# Reshaping a nanobody's interface with NifT

The starting design was a nanobody that lay against the strands and neighbouring loops of NifT, a bacterial nitrogen fixation protein, using all three CDRs and part of its framework.

Target sequence: MPNLIISRESSGALQAYIAKKDLELPINSLQFDHADQWGGEIELGDGSKFYIEPVSPAPSLPKTFRARRA

Starting nanobody: EVQLVESGGGLVQPGGSLRLSCAASGFTFSDFTMSWVRQAPGKGLEWIGTIQRDESTYYNPSLKSLVTISRDNSKNTLYLQMNSLRAEDTATYYCAAYPRVPDGDVSQLKKYWGQGTTVTVSS

Residues are numbered sequentially along each chain, without an antibody scheme. Thr33 in CDR1, Arg53 in CDR2 and Arg100 in CDR3 gathered around the target's Asp22, while Thr50 and Tyr58 of CDR2 rested on its Leu23. CDR3 also covered the target's Ile5, Tyr17 and Pro62, and paired Lys111 with NifT's Glu24. From the framework, Trp47 lay across the target's Leu25, Pro26, Gly45 and Asp46.

Nothing was measured in the lab: every structure and every outcome came from computer prediction. Each round mutated the template, meaning the best nanobody so far, and was compared with it.

## Round 1: threonine 33 to aspartate, aspartate 103 to glutamine

The pair ranked far lower and was dropped. Thr33 had hydrogen-bonded to both the backbone and side chain of target Asp22, whereas Asp103 in CDR3 had no lasting contact. The variant could not be placed reliably, but setting one carboxylate beside another was a plausible cause.

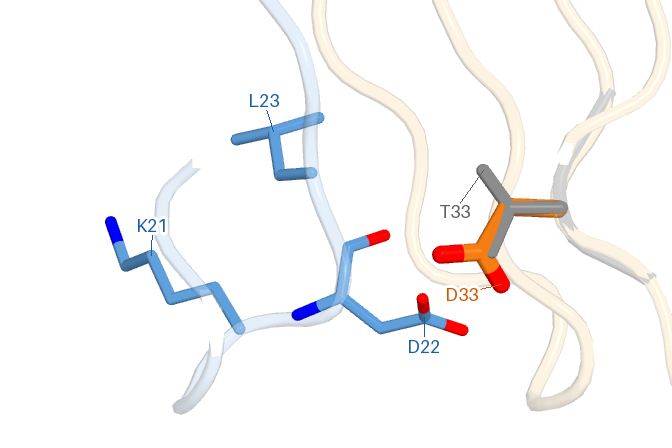
Threonine 33 to aspartate, overlaid on the template's pose near target Lys21, Asp22 and Leu23, with the old side chain gray, the new one orange and target residues blue. Here and below, any dashes link polar atoms that lie close in one sampled model; the text goes by what most predictions agree on, which may be fewer bonds.

## Round 2: arginine 53 to asparagine, tyrosine 58 to leucine

The modelled interaction became much weaker, so the template stood. Arg53 had formed a salt bridge with target Asp22, and Tyr58 had leaned on target Leu23. No trustworthy complex emerged, and the lost charge, the lost ring or both could have been responsible.

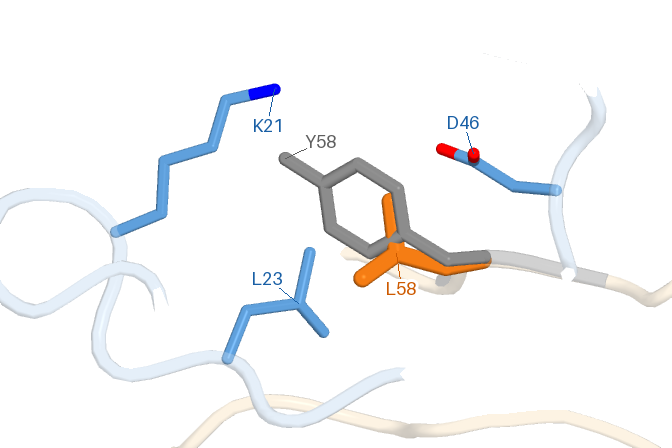
Tyrosine 58 to leucine, superimposed on the template's pose beside target Lys21, Leu23 and Asp46.

## Round 3: threonine 50 to asparagine, valine 101 to tyrosine

This variant ranked about level and was not kept. Asn50 exchanged packing on target Leu23 for a hydrogen bond to the backbone of target Glu24. In CDR3, Tyr101 still lay against target Tyr17 but lacked valine's backbone hydrogen bond to it, and Thr33 lost both bonds to target Asp22. Gains and losses may have cancelled.

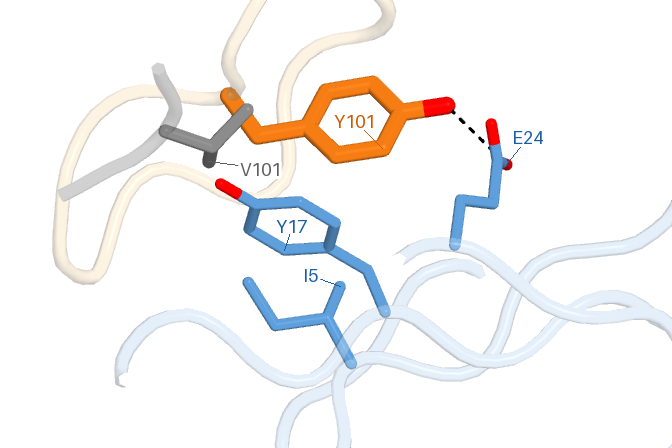
Valine 101 to tyrosine, with target Ile5, Tyr17 and Glu24.

## Round 4: aspartate 103 to asparagine, valine 106 to proline

Predicted to bind much more tightly, this CDR3 double mutant became the template. Pro106 kept valine's contacts with target Pro62 and Lys63 but left Ile5, which the nanobody's Val101 picked up. Tyr58 gained packing on target Lys21, and Lys111 on target Glu24. Position 103 had no persistent partner before or after. Proline restricts the backbone and may have steadied the loop, although the two mutations were not separated here.

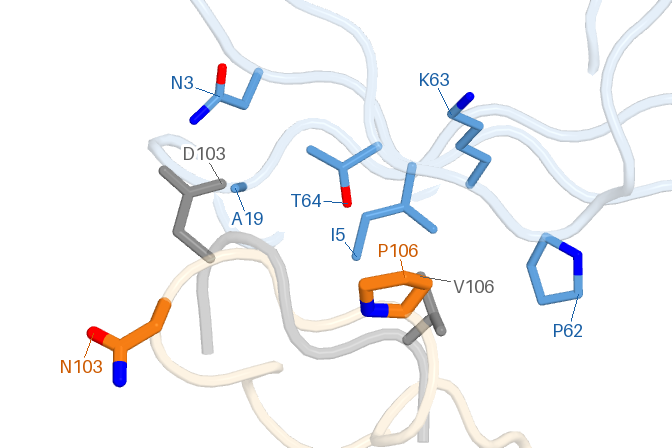
Valine 106 to proline and aspartate 103 to asparagine, near target Ile5, Pro62, Lys63 and Thr64.

## Round 5: threonine 50 to valine

The mutant ranked lower and was set aside. Valine is about threonine's size, yet it only grazed target Leu23 and Leu25. Pro106 reached target Ile5, but Thr33, Tyr58 and Tyr98 each lost a contact. Since asparagine had been tolerated in round 3, a small polar residue may suit this CDR2 site.

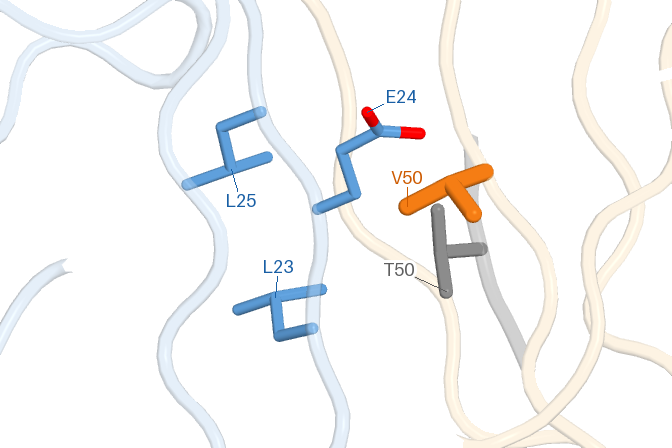
Threonine 50 to valine, facing target Leu23, Glu24 and Leu25.

## Round 6: tyrosine 98 to asparagine

Predicted binding was essentially unchanged, and the template was retained. Tyr98 in CDR3 had touched target Tyr17, Leu23 and Glu24 and hydrogen-bonded to the Glu24 backbone. Asparagine preserved only that bond. Other contacts shifted both ways, and new packing by Gln52, Pro99 and Pro106 perhaps made up for the ring.

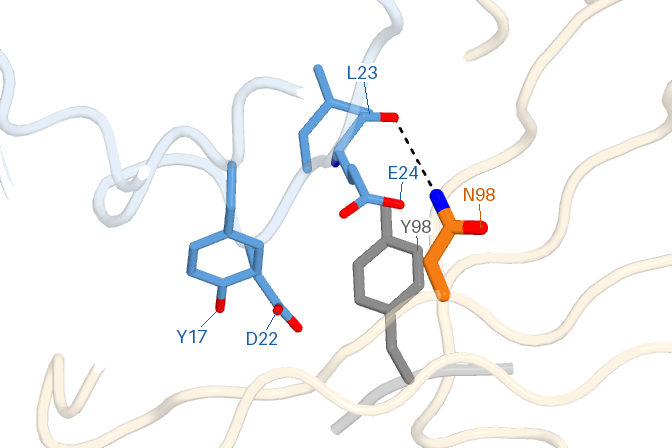
Tyrosine 98 to asparagine, among target Tyr17, Asp22, Leu23 and Glu24.

## Round 7: tyrosine 98 to aspartate, leucine 109 to histidine

Together these greatly weakened the modelled interaction, and neither was kept. With no dependable structure, the reasons are inferred: aspartate would bring negative charge up to target Glu24, and histidine would put a more polar group where Leu109 of CDR3 had met target Tyr17.

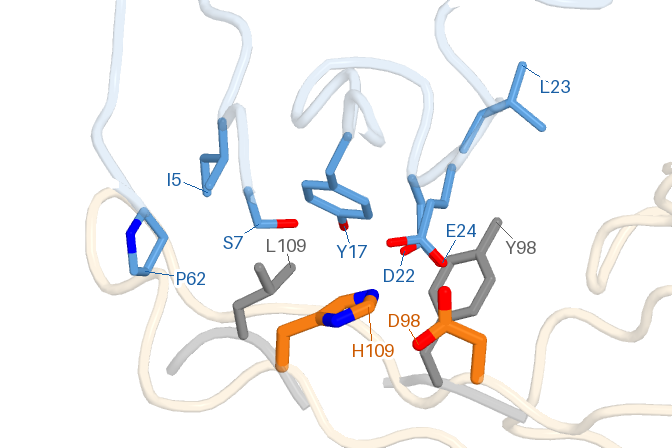
Tyrosine 98 to aspartate and leucine 109 to histidine, with target Ile5, Tyr17, Leu23 and Glu24.

## Round 8: tyrosine 58 to leucine, aspartate 105 to glycine

The variant fell far below the template and was discarded. Tyr58 had covered target Lys21 and Leu23, while Asp105 in CDR3 merely brushed target Ile5. The new binding geometry was uncertain. Leucine may have covered less surface than the flat ring, or glycine may have loosened the loop.

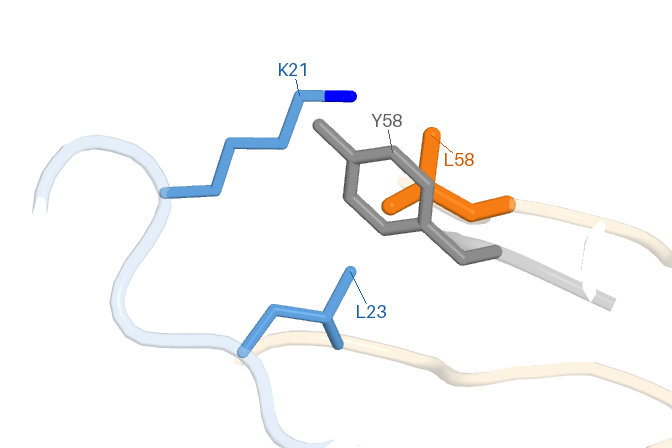
Tyrosine 58 to leucine, next to target Lys21 and Leu23.

## Round 9: tyrosine 58 to aspartate, leucine 109 to isoleucine

Much weaker binding was predicted, leaving the template in place. Aspartate offered a short, charged side chain to the target's hydrophobic Leu23, and isoleucine moved a branch point beside target Tyr17, though neither could be positioned with confidence. All three replacements of Tyr58 so far had fared badly, but each came with a second mutation.

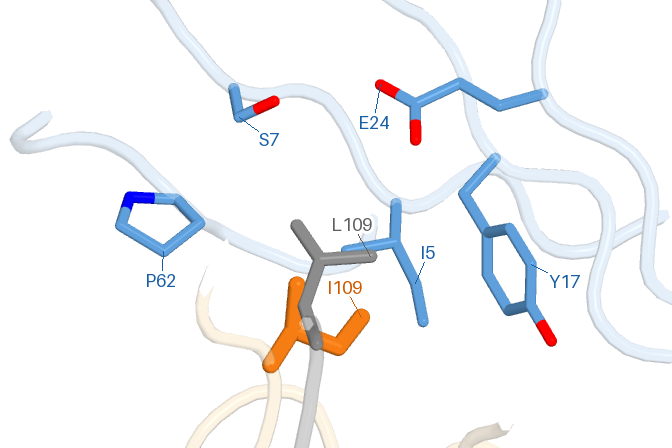
Leucine 109 to isoleucine, near target Ile5, Tyr17 and Pro62.

## Round 10: threonine 50 to arginine, arginine 100 to leucine

This combination ranked far lower and went no further. It gave no convincing complex. Arginine may have been too bulky for Thr50's place against target Leu23, while leucine at 100 removed a positive charge beside target Asp22.

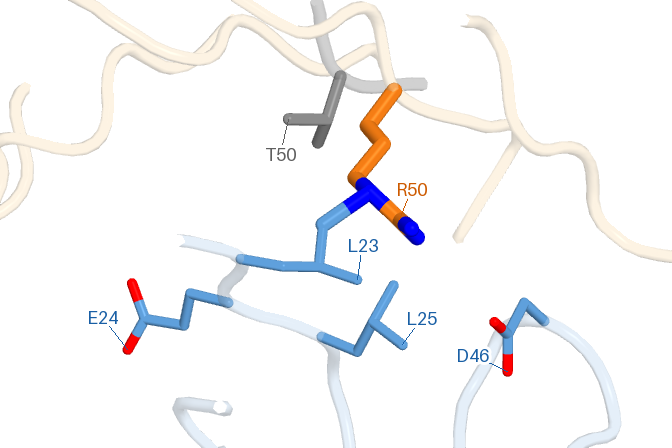
Threonine 50 to arginine, with target Leu23, Glu24, Leu25 and Asp46.

## Round 11: threonine 33 to alanine, arginine 53 to threonine

The modelled interaction weakened sharply, and the pair was rejected. Neither new residue held a stable contact, so target Asp22 lost the hydrogen bonds from Thr33 and the salt bridge from Arg53 at once. That probably outweighed the packing Leu109 gained on target Ile5, but this round could not say which loss mattered more.

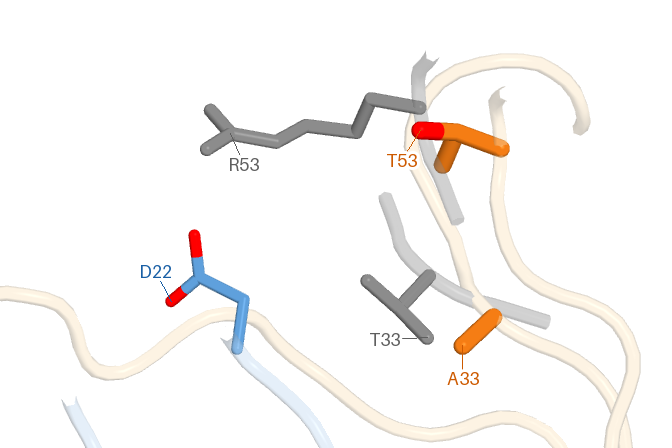
Threonine 33 to alanine and arginine 53 to threonine, around target Asp22.

## Round 12: glutamine 52 to leucine, asparagine 103 to aspartate

These mutations ranked higher and were both carried forward. Gln52 in CDR2 had hydrogen-bonded to the backbone of target Lys21 and Asp22; leucine instead settled against target Leu23. Added hydrophobic contact may have repaid those bonds, along with the loss of Thr33's bond to the Asp22 side chain and Tyr58's contact with Lys21. Position 103, back to its starting aspartate, still had no steady partner, so leucine was the likelier, though unproven, cause.

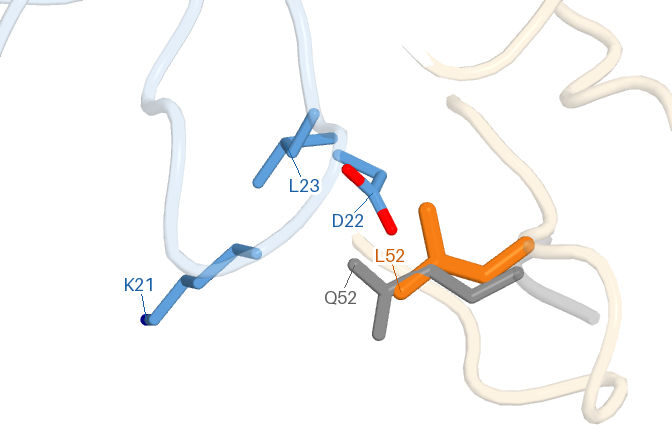
Glutamine 52 to leucine, beside target Lys21, Asp22 and Leu23.

## Round 13: tyrosine 98 to aspartate, leucine 109 to tyrosine

The variant was predicted to bind far more weakly than the new template and was dropped. Asp98 lost the backbone hydrogen bond to target Glu24 and sat close to its like charge. Tyr109 made hydrogen bonds to target Ser7 and Glu24 but gave up leucine's packing on target Tyr17 and Pro62. The new bonds apparently could not offset the repulsion and lost packing.

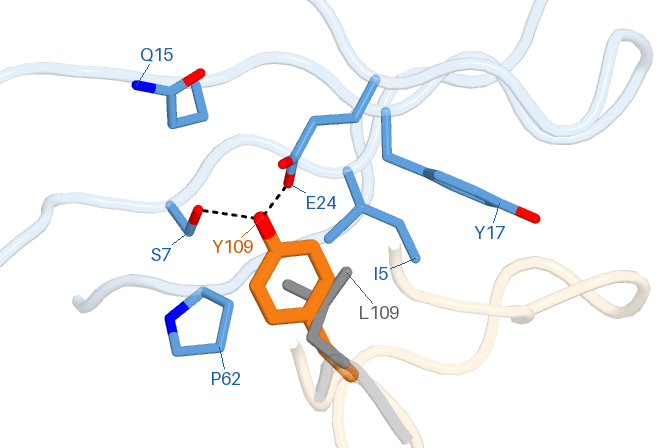
Leucine 109 to tyrosine, among target Ile5, Ser7, Tyr17, Glu24 and Pro62.

## Round 14: tyrosine 98 to glycine, arginine 100 to histidine

The ranking fell steeply, and the template stayed. No reliable arrangement was found. Glycine removed the side chain that had met target Tyr17 and Glu24 and may have made CDR3 floppier, while histidine lacked arginine's reach and dependable charge near target Asp22.

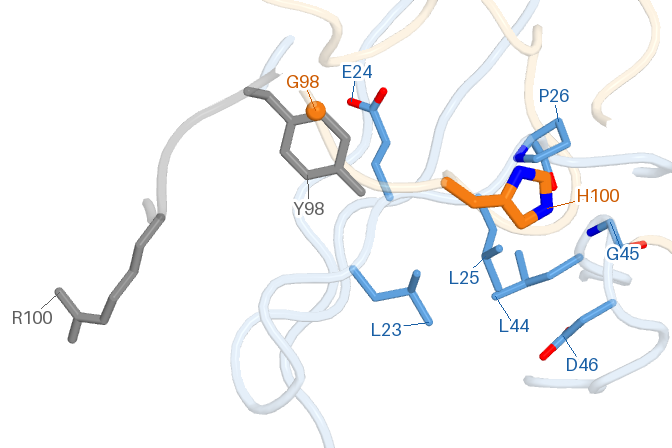
Tyrosine 98 to glycine and arginine 100 to histidine, overlaid on the template's pose with target Leu23, Glu24, Leu25 and Asp46.

## Round 15: lysine 111 to arginine

This single mutation made the modelled interaction much weaker and was not adopted. Like lysine, arginine at this CDR3 position formed salt bridges with target Glu9 and Glu24 and lay against the latter. The contacts did not explain the drop.

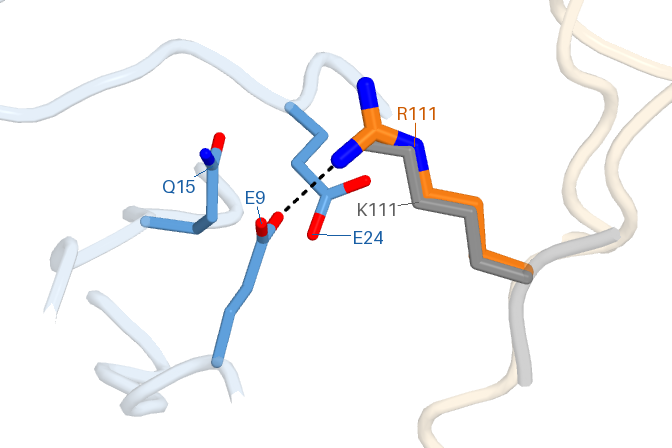
Lysine 111 to arginine, with target Glu9, Gln15 and Glu24.

## Round 16: tyrosine 98 to arginine

Arginine ranked lower, so tyrosine remained. It kept the packing on target Tyr17 and Glu24 and added a salt bridge to Glu24, but the backbone hydrogen bond disappeared, and Val101 came off target Ile5. Tyrosine and asparagine had both made that bond, suggesting that it mattered more here than a complementary charge.

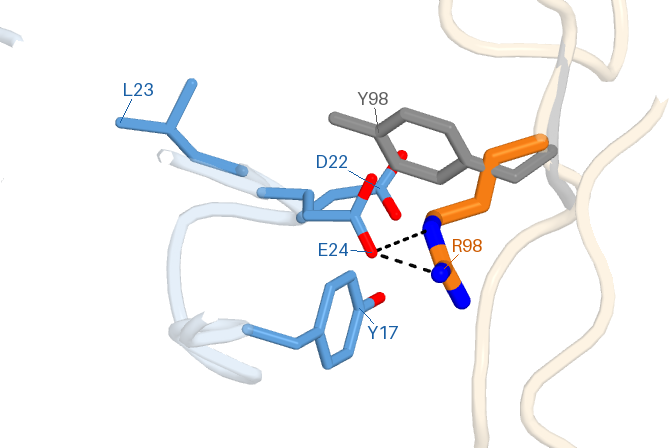
Tyrosine 98 to arginine, facing target Tyr17, Asp22, Leu23 and Glu24.

## Round 17: threonine 33 to alanine

Tighter binding was predicted, and alanine joined the template. Thr33 had by now kept only its hydrogen bond to the backbone of target Asp22, and alanine scarcely reached that residue, so the contacts offered no clear reason for the gain. The result pointed to losing Arg53 as the trouble in round 11, although the template had since changed.

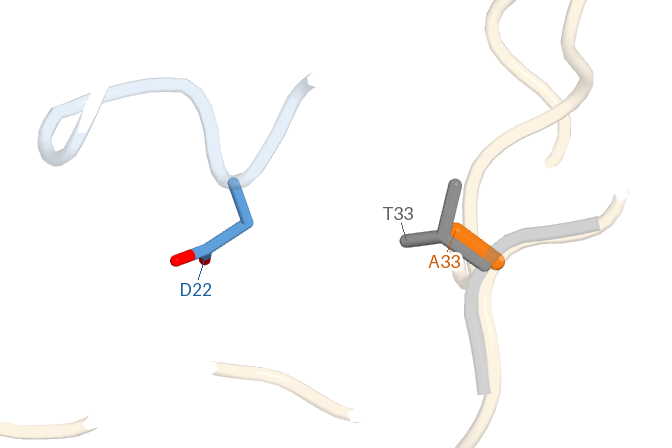
Threonine 33 to alanine, beside target Asp22.

## Round 18: valine 101 to tyrosine, lysine 111 to serine

The double mutant ranked far lower and was not kept. Val101 had rested on target Ile5 and Tyr17, and Lys111 had bridged target Glu9 and Glu24; the variant could not be docked convincingly. Because Tyr101 had been tolerated in round 3, the missing lysine was the stronger suspect.

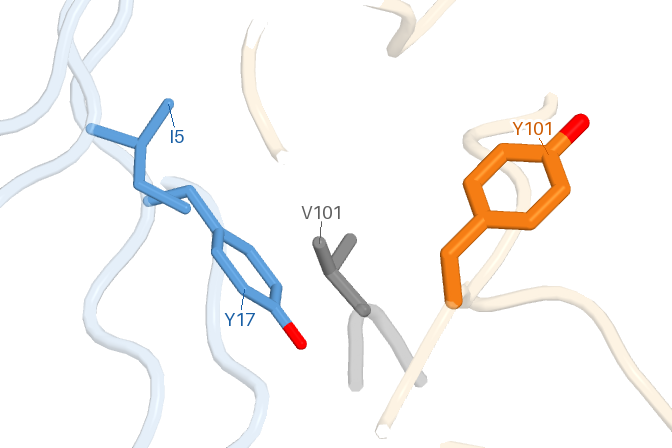
Valine 101 to tyrosine, near target Ile5 and Tyr17.

## The resulting design

The best design was the template from round 17, which ranked far above the start and had a confidently predicted interface. It carried threonine 33 to alanine, glutamine 52 to leucine and valine 106 to proline.

Final nanobody: EVQLVESGGGLVQPGGSLRLSCAASGFTFSDFAMSWVRQAPGKGLEWIGTILRDESTYYNPSLKSLVTISRDNSKNTLYLQMNSLRAEDTATYYCAAYPRVPDGDPSQLKKYWGQGTTVTVSS

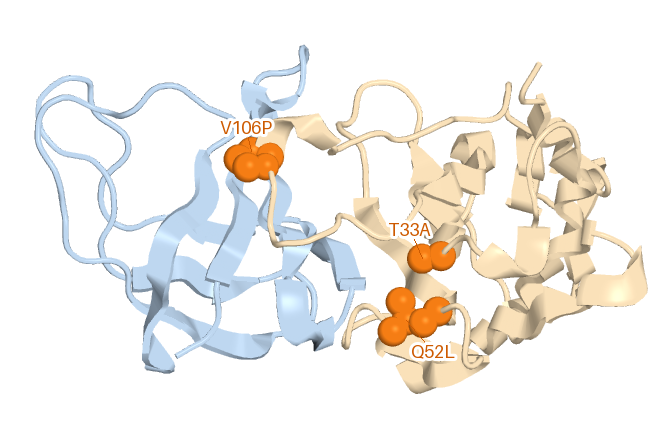
The whole final complex, with NifT pale blue, the nanobody pale orange and the side chains that differ from the start as orange spheres.

## What NifT wants from a binder

The predictions favored positive charge at particular sites: Arg53 and Arg100 against target Asp22, and Lys111 between target Glu9 and Glu24, where even arginine was a poor substitute. Position 98 did best with a neutral residue, tyrosine or asparagine, that hydrogen-bonded to the target's Glu24 backbone.

They also favored covering the target's hydrophobic patches. Leu52, Tyr58 and a small, polar Thr50 surrounded target Leu23, while Val101, Pro106 and Leu109 covered target Ile5, Tyr17 and Pro62. Framework Trp47 and Pro61 added packing near target Asp46, and the Gly104 backbone bonded to target Thr64, though none of these three was varied. Alanine sufficed at 33.

The predictions argued against aspartate at 33, 58 or 98, valine or arginine at 50, and giving up Arg53, Tyr58, Arg100, Leu109 or Lys111. Of these warnings, only valine at 50 and the replacement of Lys111 were tested alone; the rest came from paired mutations and are less certain.